# Tuning a minibinder against an MBL fold metallo-hydrolase

The target is an MBL fold metallo-hydrolase, or possibly one domain of it: MPLKIKWLGHASFLIEVSDKRIYIDPYALSEGPEPADLILITHDHYDHCDVNAINEIKKLRTHILGSEGVAKKISDTGILRPGDVTDFNGIKIKAVPSYNIGKHFHPRGSGIGFVIEAEGKRVYHAGDTDLIPEMKELEGITVALLPVGGTYTMNADEAVEAVKVIKPEIAVPMHYGSIVGSRADANRFKVRAERETETRIEILENRSLEI

The starting design is a helical minibinder of 73 residues: NERLRRLRRELQEAFYEFKEATSPVRGGYSEREIERAFERYARLLEELAREDPRLRRMARFELKYLYRFWENR

This is the structural model for those sequences.
């Protein structure tokens, strides 16, 4: 059964797999979004933990998993910390480190990244992170969703270095085209990463990725 | 142009401050300080929409979304 990935803008993604809809970091969603089975939230910043977007997609059976800060905004959130693993209907969700080095915006412990494993595929959502040593511990990543916008997260060049460490089959740039970053950052990332690594780069503006 | 670059930097700073002010994990912001962060961010988005045609649509979209967020917080 295929796993489908749709970029909803910024750091927001929809993953469809095993007849489940998994949203990650819902923010500023288009009108009439489909309901969620699972919502994954990396941290409690406004542009990743949008209570309005979450309420639009949340139904009675929707499960929410996120950082400790997310649980303070959304009371029925299951808290995950780096290293935690949980199962959602045969879909494995692992929380991993996500933080800044040398920047104060995302201190260690304030947020998490996710590895979602389903149908033999592993999808890594980095959250708002710099290039961190723990990225070398990621194994068998099919798709890495990486920030490229800079300022508060990795820029395009740093994201290329992350690709060299993670060695995913596919990488998707995110966290650009809003207040930070632009399509030029995504393009720079694609050109450099495809020249310097074996990884395929997919820019998902207005299209989905099936794996 | 230097004026637009300065506006972009100020907007990014206001965006970050708003994210911090509305984060329960970070703490330490009074309700008045949160309101000021919102007002500054909104004002700079309005200014960007007026001053930079390339970013006008993005700025107006973000501003509309920001007001909706604020009304429902």
């Amino acid at each position: 059964m295929p796993l489908k990935i749709k970029w909803l803008g910024h750091a927001s993604f929809l993953i469809e797999v095993s007849d489940k809809r998994i949203y990650i970091d819902p923010y500023a969603l288009s009108e009439g979004p489909e309901p969620a089975d699972l919502i994954l939230i990396t941290h409690d910043h406004y542009d990743h933990c949008d209570v309005n977007a979450i309420n639009e997609i949340k139904k009675l059976r929707t499960h929410i998993l996120g950082s400790e800060g997310v649980a303070k905004k959304i009371s029925d959130t299951g808290i995950l910390r780096p290293g935690d693993v949980t199962d959602f209907n045969g879909i494995k969700i692992k929380a991993v480190p996500s933080y800044n080095i040398g920047k104060h915006f995302h201190p260690r412990g304030s947020g998490i990244g996710f590895v979602i494993e389903a149908e033999g595929k592993r999808v890594y959502h980095a959250g708002d992170t710099d290039l961190i040593p723990e990225m070398k511990e990621l194994e068998g990543i099919t798709v890495a969703l990486l920030p490229v916008g800079g300022t508060y997260t990795m820029n395009a060049d740093e994201a290329v270095e992350a690709v060299k460490v993670i060695k995913p089959e596919i990488a998707v740039p995110m966290h650009y085209g809003s207040i930070v970053g632009s399509r030029a950052d995504a393009n720079r990332f694609k050109v450099r990463a495809e020249r310097e690594t074996e990884t395929r780069i997919e820019i998902l503006e207005n299209r989905s990725l099936e794996i | 142009n230097e004026r637009l670059r300065r506006l972009r930097r100020e907007l990014q700073e206001a965006f970050y401050e708003f994210k911090e002010a509305t984060s329960p994990v970070r703490g330490g912001y009074s309700e008045r300080e949160i309101e000021r962060a919102f007002e500054r961010y909104a004002r700079l988005l309005e200014e960007l929409a007026r001053e930079d045609p390339r970013l006008r649509r993005m700025a107006r979209f973000e501003l509309k979304y920001l007001y909706r967020f604020w009304e429902n917080r």

The site on the target is mostly loops. Asp44, His45, Tyr46 and Asp47 offer a mix of charges and rings, while Tyr27, Ala28, Phe105, Tyr152, Ile179 and Val180 provide hydrophobic surface. A target helix adds Gly69, Lys72 and Lys73. The binder meets these mainly with helix 1, the loop after it, and helix 3. All structures and effects on binding here are computed estimates, untested by experiment.

## Helices 1 and 3 against the target loops

The first design makes the change Tyr16→Val in helix 1, where the tyrosine rests against target Phe105 and Tyr152. For this binder, the change is predicted to hinder binding. Valine reaches both rings, but probably covers them less fully.

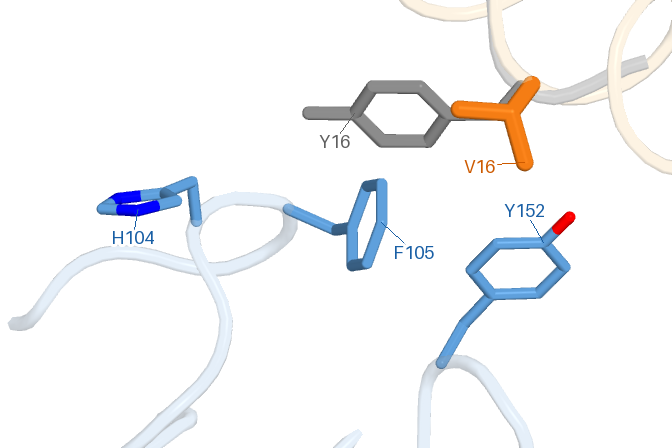
Tyr16→Val, with the old side chain in gray, the new one in orange, and target His104, Phe105 and Tyr152 in blue. Here and below, any dashes link polar atoms that lie close in one sampled model; some don't hold up in repeat predictions, and the text doesn't count them.

Consider Lys19→Tyr with Thr22→Tyr, also in helix 1. Lys19 touches target His45 and forms a salt bridge with Asp47, while Thr22 grazes target Tyr46 and Lys73. Predicted binding is far worse. The model cannot place this binder reliably, so crowding by the larger rings is only a guess.

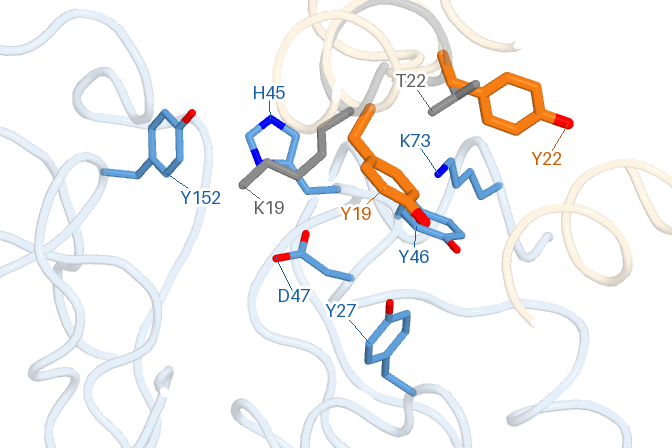
Lys19→Tyr and Thr22→Tyr, laid onto the earlier design's pose beside target His45, Tyr46, Asp47 and Lys73.

Lys19→Gln removes that same salt bridge, and Tyr65→His replaces a helix 3 ring that contacts target Tyr27, Ala28 and Tyr46 and hydrogen-bonds to Asp50. This mutant is expected to bind more avidly than the running best, and both changes carry forward. Gln19 hydrogen-bonds to target His45 and touches Phe105, while His65 keeps only target Ala28. Binder Tyr16 now also reaches target Thr151 and Val180, so the pair may let helix 1 settle better.

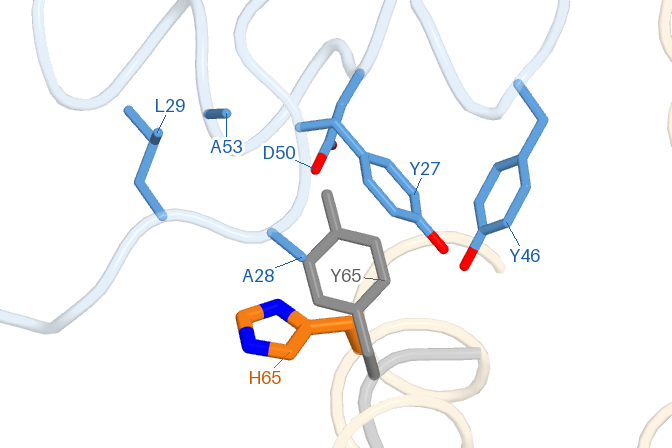
Tyr65→His among target Tyr27, Ala28, Tyr46 and Asp50.

## The binder loop at target Asp44

Next come Val25→Lys and Leu66→Met. Val25, in the loop, lies against target Asp44 and Gly69, and Leu66, in helix 3, makes a backbone hydrogen bond to target Tyr46. The predicted outcome is a steep decline. Lys25 gains a salt bridge to target Asp44 and touches Ser110, but Met66 only skims target Tyr46. Helix 1 also loses packing, which the new charge pair may not repay.

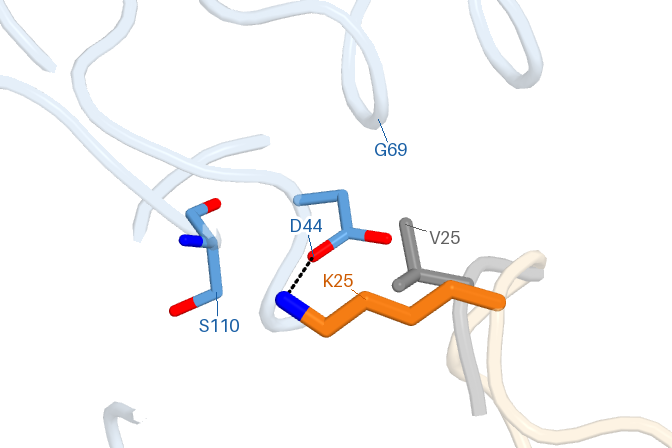
Val25→Lys beside target Asp44, Gly69 and Ser110.

Ser23→Tyr replaces a loop serine that hydrogen-bonds to target Asp44. For this binder, the change greatly hinders modeled binding. Tyrosine leans on target Asp44 and His45 without that bond, and binder Pro24 loses contact with target Asp44 and Lys72. A small hydrogen-bond donor seems to suit this carboxylate better than a bulky ring.

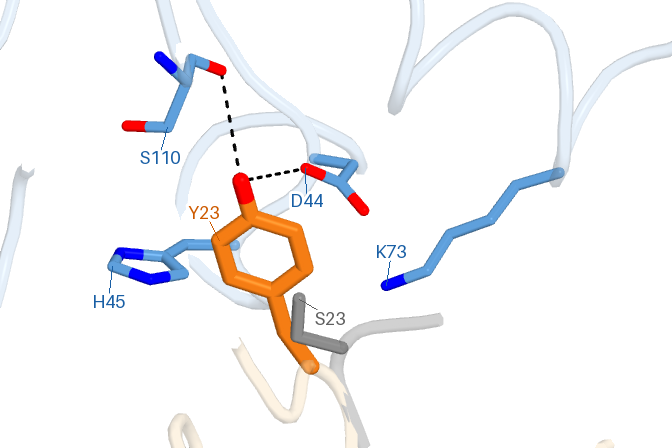
Ser23→Tyr near target Asp44, His45, Lys73 and Ser110.

## Around target His45 and Tyr27

Consider Gln19→His with Glu62→Tyr. Gln19 hydrogen-bonds to target His45, while Glu62, in helix 3, bonds to target Tyr27 and touches Ile179. Together the changes make predicted binding much worse. His19 contacts target His45 and Tyr46, and Tyr62 spreads over target Tyr27, Ala28, Ser178 and Ile179. The added ring packing apparently cannot replace the lost hydrogen bonds.

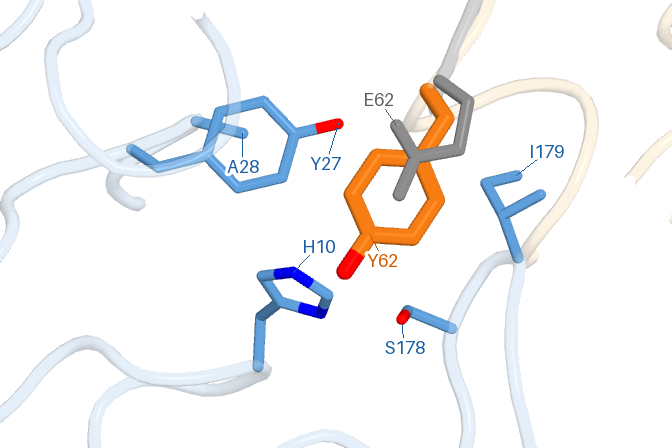
Glu62→Tyr among target Tyr27, Ala28, Ser178 and Ile179.

Gln19→Lys and Glu20→Ala alter neighbors that both touch target Phe105, with Gln19 also bonded to target His45. The mutant is predicted to bind about as well as the running best, which stays in place. Lys19 recovers its salt bridge to target Asp47, and Ala20 hardly reaches target Phe105. One polar interaction may be standing in for another.

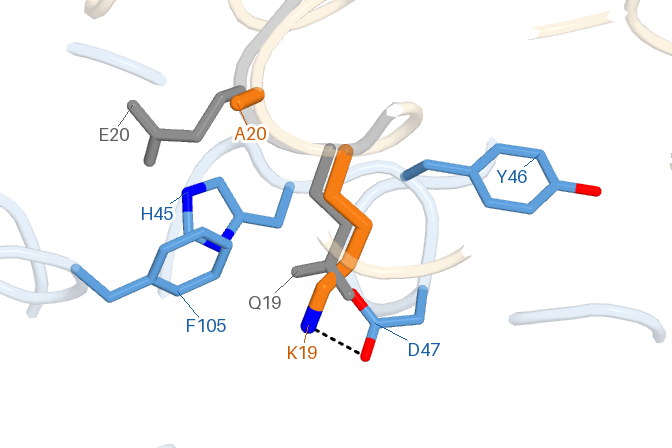
Gln19→Lys and Glu20→Ala facing target His45, Tyr46, Asp47 and Phe105.

Two changes are made to helix 3: Phe61→Gly and Glu62→Ile. Phe61 covers target Ala28, and Glu62 bonds to target Tyr27. The computed outcome is a large decline. Gly61 makes no lasting contact, and Ile62 keeps only target Ile179. Besides the lost interactions, glycine's flexibility may loosen the helix.

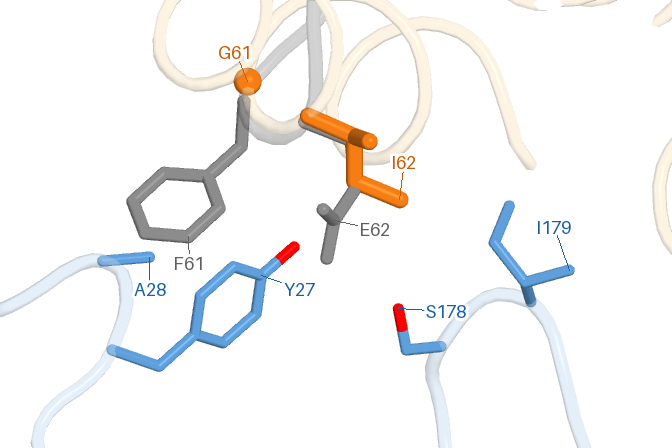
Phe61→Gly and Glu62→Ile beside target Tyr27, Ala28, Ser178 and Ile179.

## Around target Tyr152, Ile179 and Tyr46

Tyr16→Val now comes with Ser23→Leu. In the running best, Tyr16 spans target Phe105, Thr151, Tyr152 and Val180, and Ser23 bonds to target Asp44. For this binder, the pair is expected to hinder binding severely. Val16 retains only the aromatic partners, and Leu23 meets target Asp44 and His45 with a side chain that cannot hydrogen-bond. Both changes plausibly contribute.

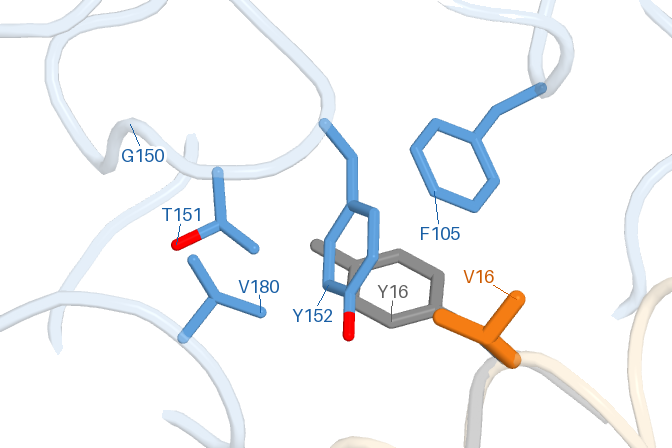
Tyr16→Val among target Phe105, Thr151, Tyr152 and Val180.

Consider Gln12→Val in helix 1 with Phe69→Ala in helix 3. Gln12 brushes target Thr151, Ile179 and Val180, and Phe69 sits against target Tyr46. The pair leaves predicted binding about the same and is not kept. Val12 makes the same light contacts and Ala69 still reaches target Tyr46, suggesting that neither original side chain contributes much in this design.

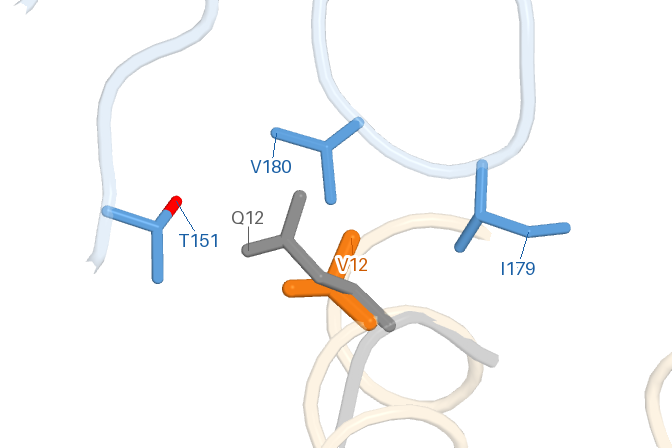
Gln12→Val near target Thr151, Ile179 and Val180.

Thr22→Leu enlarges a residue at the end of helix 1 that lightly touches target Tyr46 and Lys73. The mutant is predicted to bind less avidly than the running best. Leucine makes no firmer contact, while binder Gln19 switches its hydrogen bonding from target His45 to Asp47 and the Tyr46 backbone. Binder Phe15 and Tyr16 lose some packing, so the helix may have shifted.

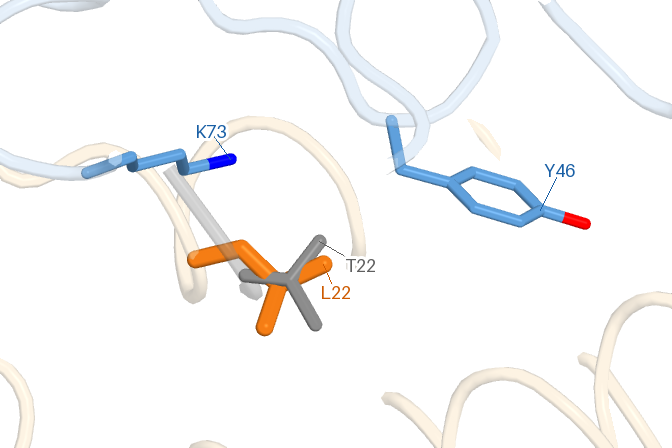
Thr22→Leu beside target Tyr46 and Lys73.

The next changes are Tyr16→Phe and Glu62→Gly. Tyr16 stretches from target Phe105 to Val180, and Glu62 holds target Tyr27 and Ile179. The outcome for modeled binding is a decline. Phe16 contacts target His104 and Phe105, leaving Thr151, Tyr152 and Val180, and Gly62 merely grazes target Tyr46. The tyrosine hydroxyl may help position the ring, though losing the glutamate could equally explain the result.

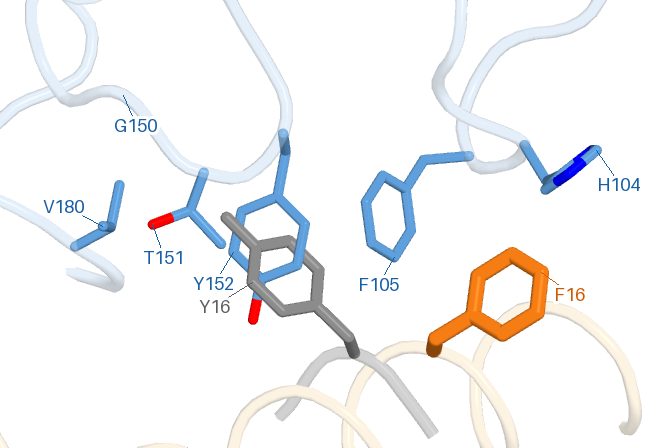
Tyr16→Phe among target His104, Phe105, Thr151, Tyr152 and Val180.

Arg32→Asp reverses a helix 2 charge that has no stable target contact, and His65→Asn replaces a ring resting on target Ala28. For this binder, the pair hinders predicted binding. Asn65 keeps that contact and adds a hydrogen bond to target Tyr46, while binder Glu62 loses its packing against target Tyr27. These contacts do not clearly explain the result.

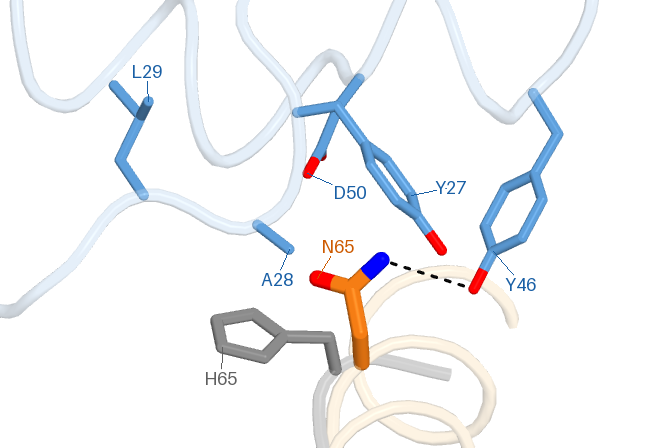
His65→Asn near target Tyr27, Ala28, Tyr46 and Asp50.

## The edges of the site

Consider Pro24→Trp, in the loop, where proline touches target Asp44, Lys72 and Lys73. The change improves predicted binding and joins the running best. Trp24 lies along target Glu68, Gly69 and Lys72 and makes a backbone hydrogen bond to Asp44. The target's glycine probably leaves room for the broad ring, and replacing proline frees a backbone NH to donate a bond.

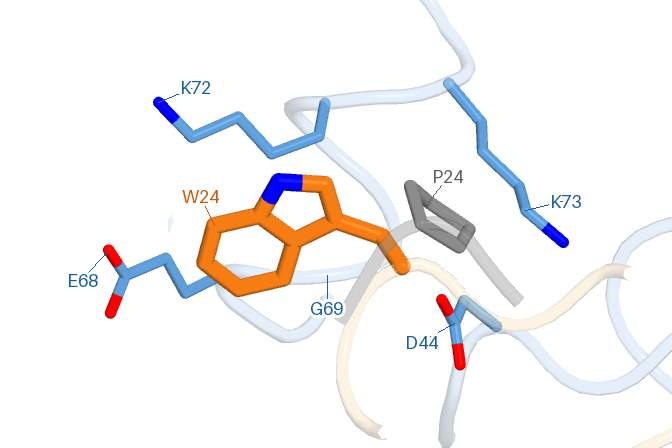
Pro24→Trp beside target Asp44, Glu68, Gly69, Lys72 and Lys73.

The next design pairs Gln12→Ile with Phe69→Leu. Gln12 now packs against target Ile179 and hydrogen-bonds to its backbone, and Phe69 touches target Tyr46. This mutant is expected to bind less avidly than the running best. Leu69 keeps its contact, but Ile12 only skims target Thr151 and Ile179. Unlike the earlier valine, isoleucine removes an existing hydrogen bond, which may explain the difference.

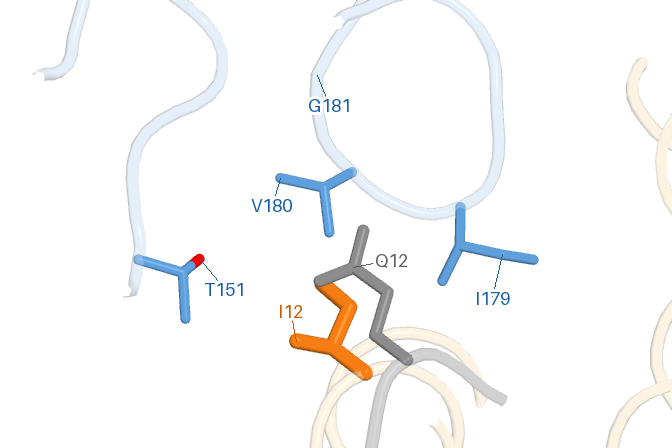
Gln12→Ile near target Thr151, Ile179, Val180 and Gly181.

A single change is made to the ring covering target Ala28: Phe61→His. The predicted outcome is essentially no change, so phenylalanine stays. His61 still covers target Ala28 and adds a hydrogen bond to its backbone. That bond may only offset the cost of taking a polar ring out of water.

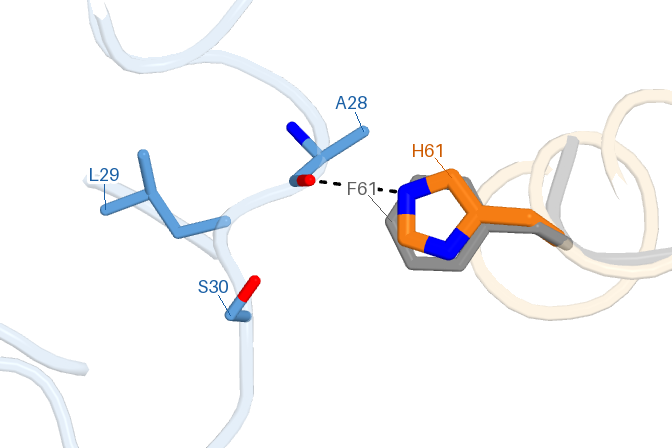
Phe61→His beside target Ala28, Leu29 and Ser30.

## Between target His45 and Phe105

Arg26→Gln replaces a loop residue that scarcely reaches target His104, and Tyr41→Phe trims a helix 2 ring that grazes target Tyr46 and Ile179. For this binder, the pair is predicted to help binding, and both changes carry forward. Gln26 hydrogen-bonds to target His45 and the Phe105 backbone, while Phe41 settles against target Tyr46 and Ile179. An amide can both donate and accept bonds, and phenylalanine suits hydrophobic neighbors, so either change could be responsible.

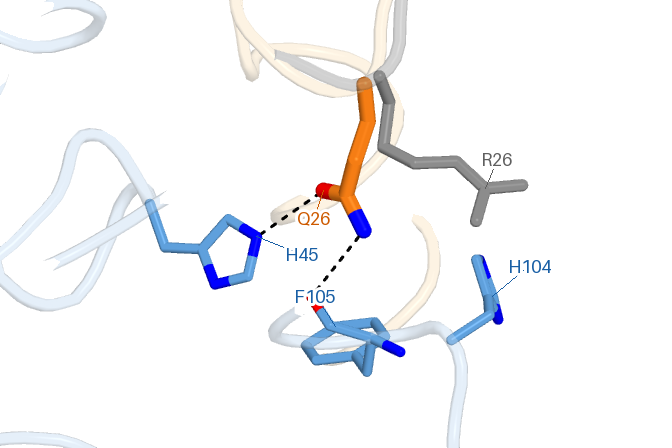
Arg26→Gln near target His45, His104 and Phe105.

Consider Tyr16→Leu with Gln26→Phe. Tyr16 covers target Phe105, Thr151, Tyr152 and Val180, and Gln26 links target His45 to the Phe105 backbone. The pair worsens predicted binding. Leu16 keeps only the aromatic partners, and Phe26 trades the hydrogen bonds for packing against target His104, Phe105 and Pro107. Shorter reach and lost polar anchoring are both plausible causes.

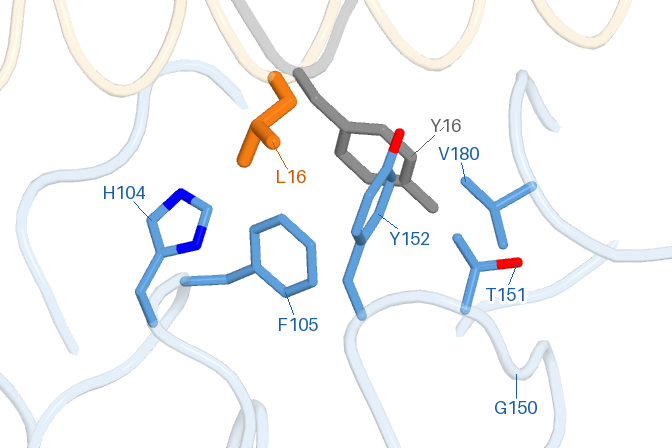
Tyr16→Leu among target Phe105, Thr151, Tyr152 and Val180.

## What the interface asks of a binder

The best design overall carries Lys19→Gln, Pro24→Trp, Arg26→Gln, Tyr41→Phe and Tyr65→His, and is predicted to bind far better than the start, with a confidently modeled interface.

Its sequence is: NERLRRLRRELQEAFYEFQEATSWVQGGYSEREIERAFERFARLLEELAREDPRLRRMARFELKHLYRFWENR

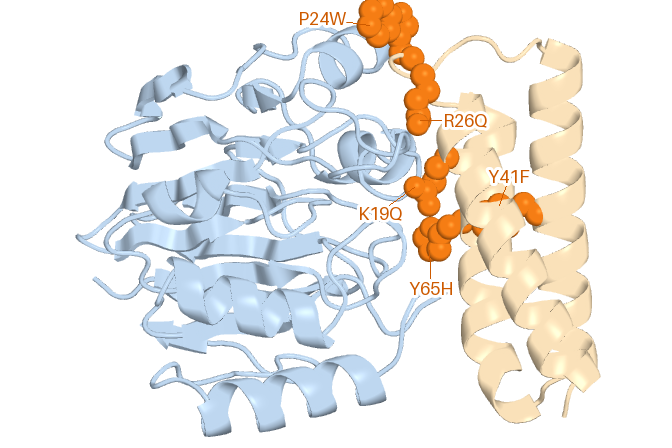
The final complex, with the target in pale blue, the binder in pale orange, and side chains that differ from the start as orange spheres.

The predictions favor hydrophobic cover over target Tyr46 and Ile179, supplied by binder Leu11, Phe15, Phe18, Phe41 and Leu66, though the first three are never varied. They favor tyrosine at binder position 16, spanning target Phe105 to Val180, and tryptophan at 24, against the target helix.

Around this packing, they favor well-placed polar groups: binder Ser23 at target Asp44, binder Gln19 and Gln26 at target His45, binder Glu62 at target Tyr27, and binder Gln12 at the backbone of target Ile179. Binder Phe61 and His65 cover target Ala28. There is some freedom, since histidine at 61, lysine at 19 with alanine at 20, and valine at 12 with alanine at 69 are each about neutral where tried.

The predictions disfavor bulk at binder positions 22 and 23, rings at 19, smaller residues at 16, and replacing Glu62, although much of that evidence comes from paired changes. A new contact is not enough by itself, and designs that trade an existing hydrogen bond for one often fare worse.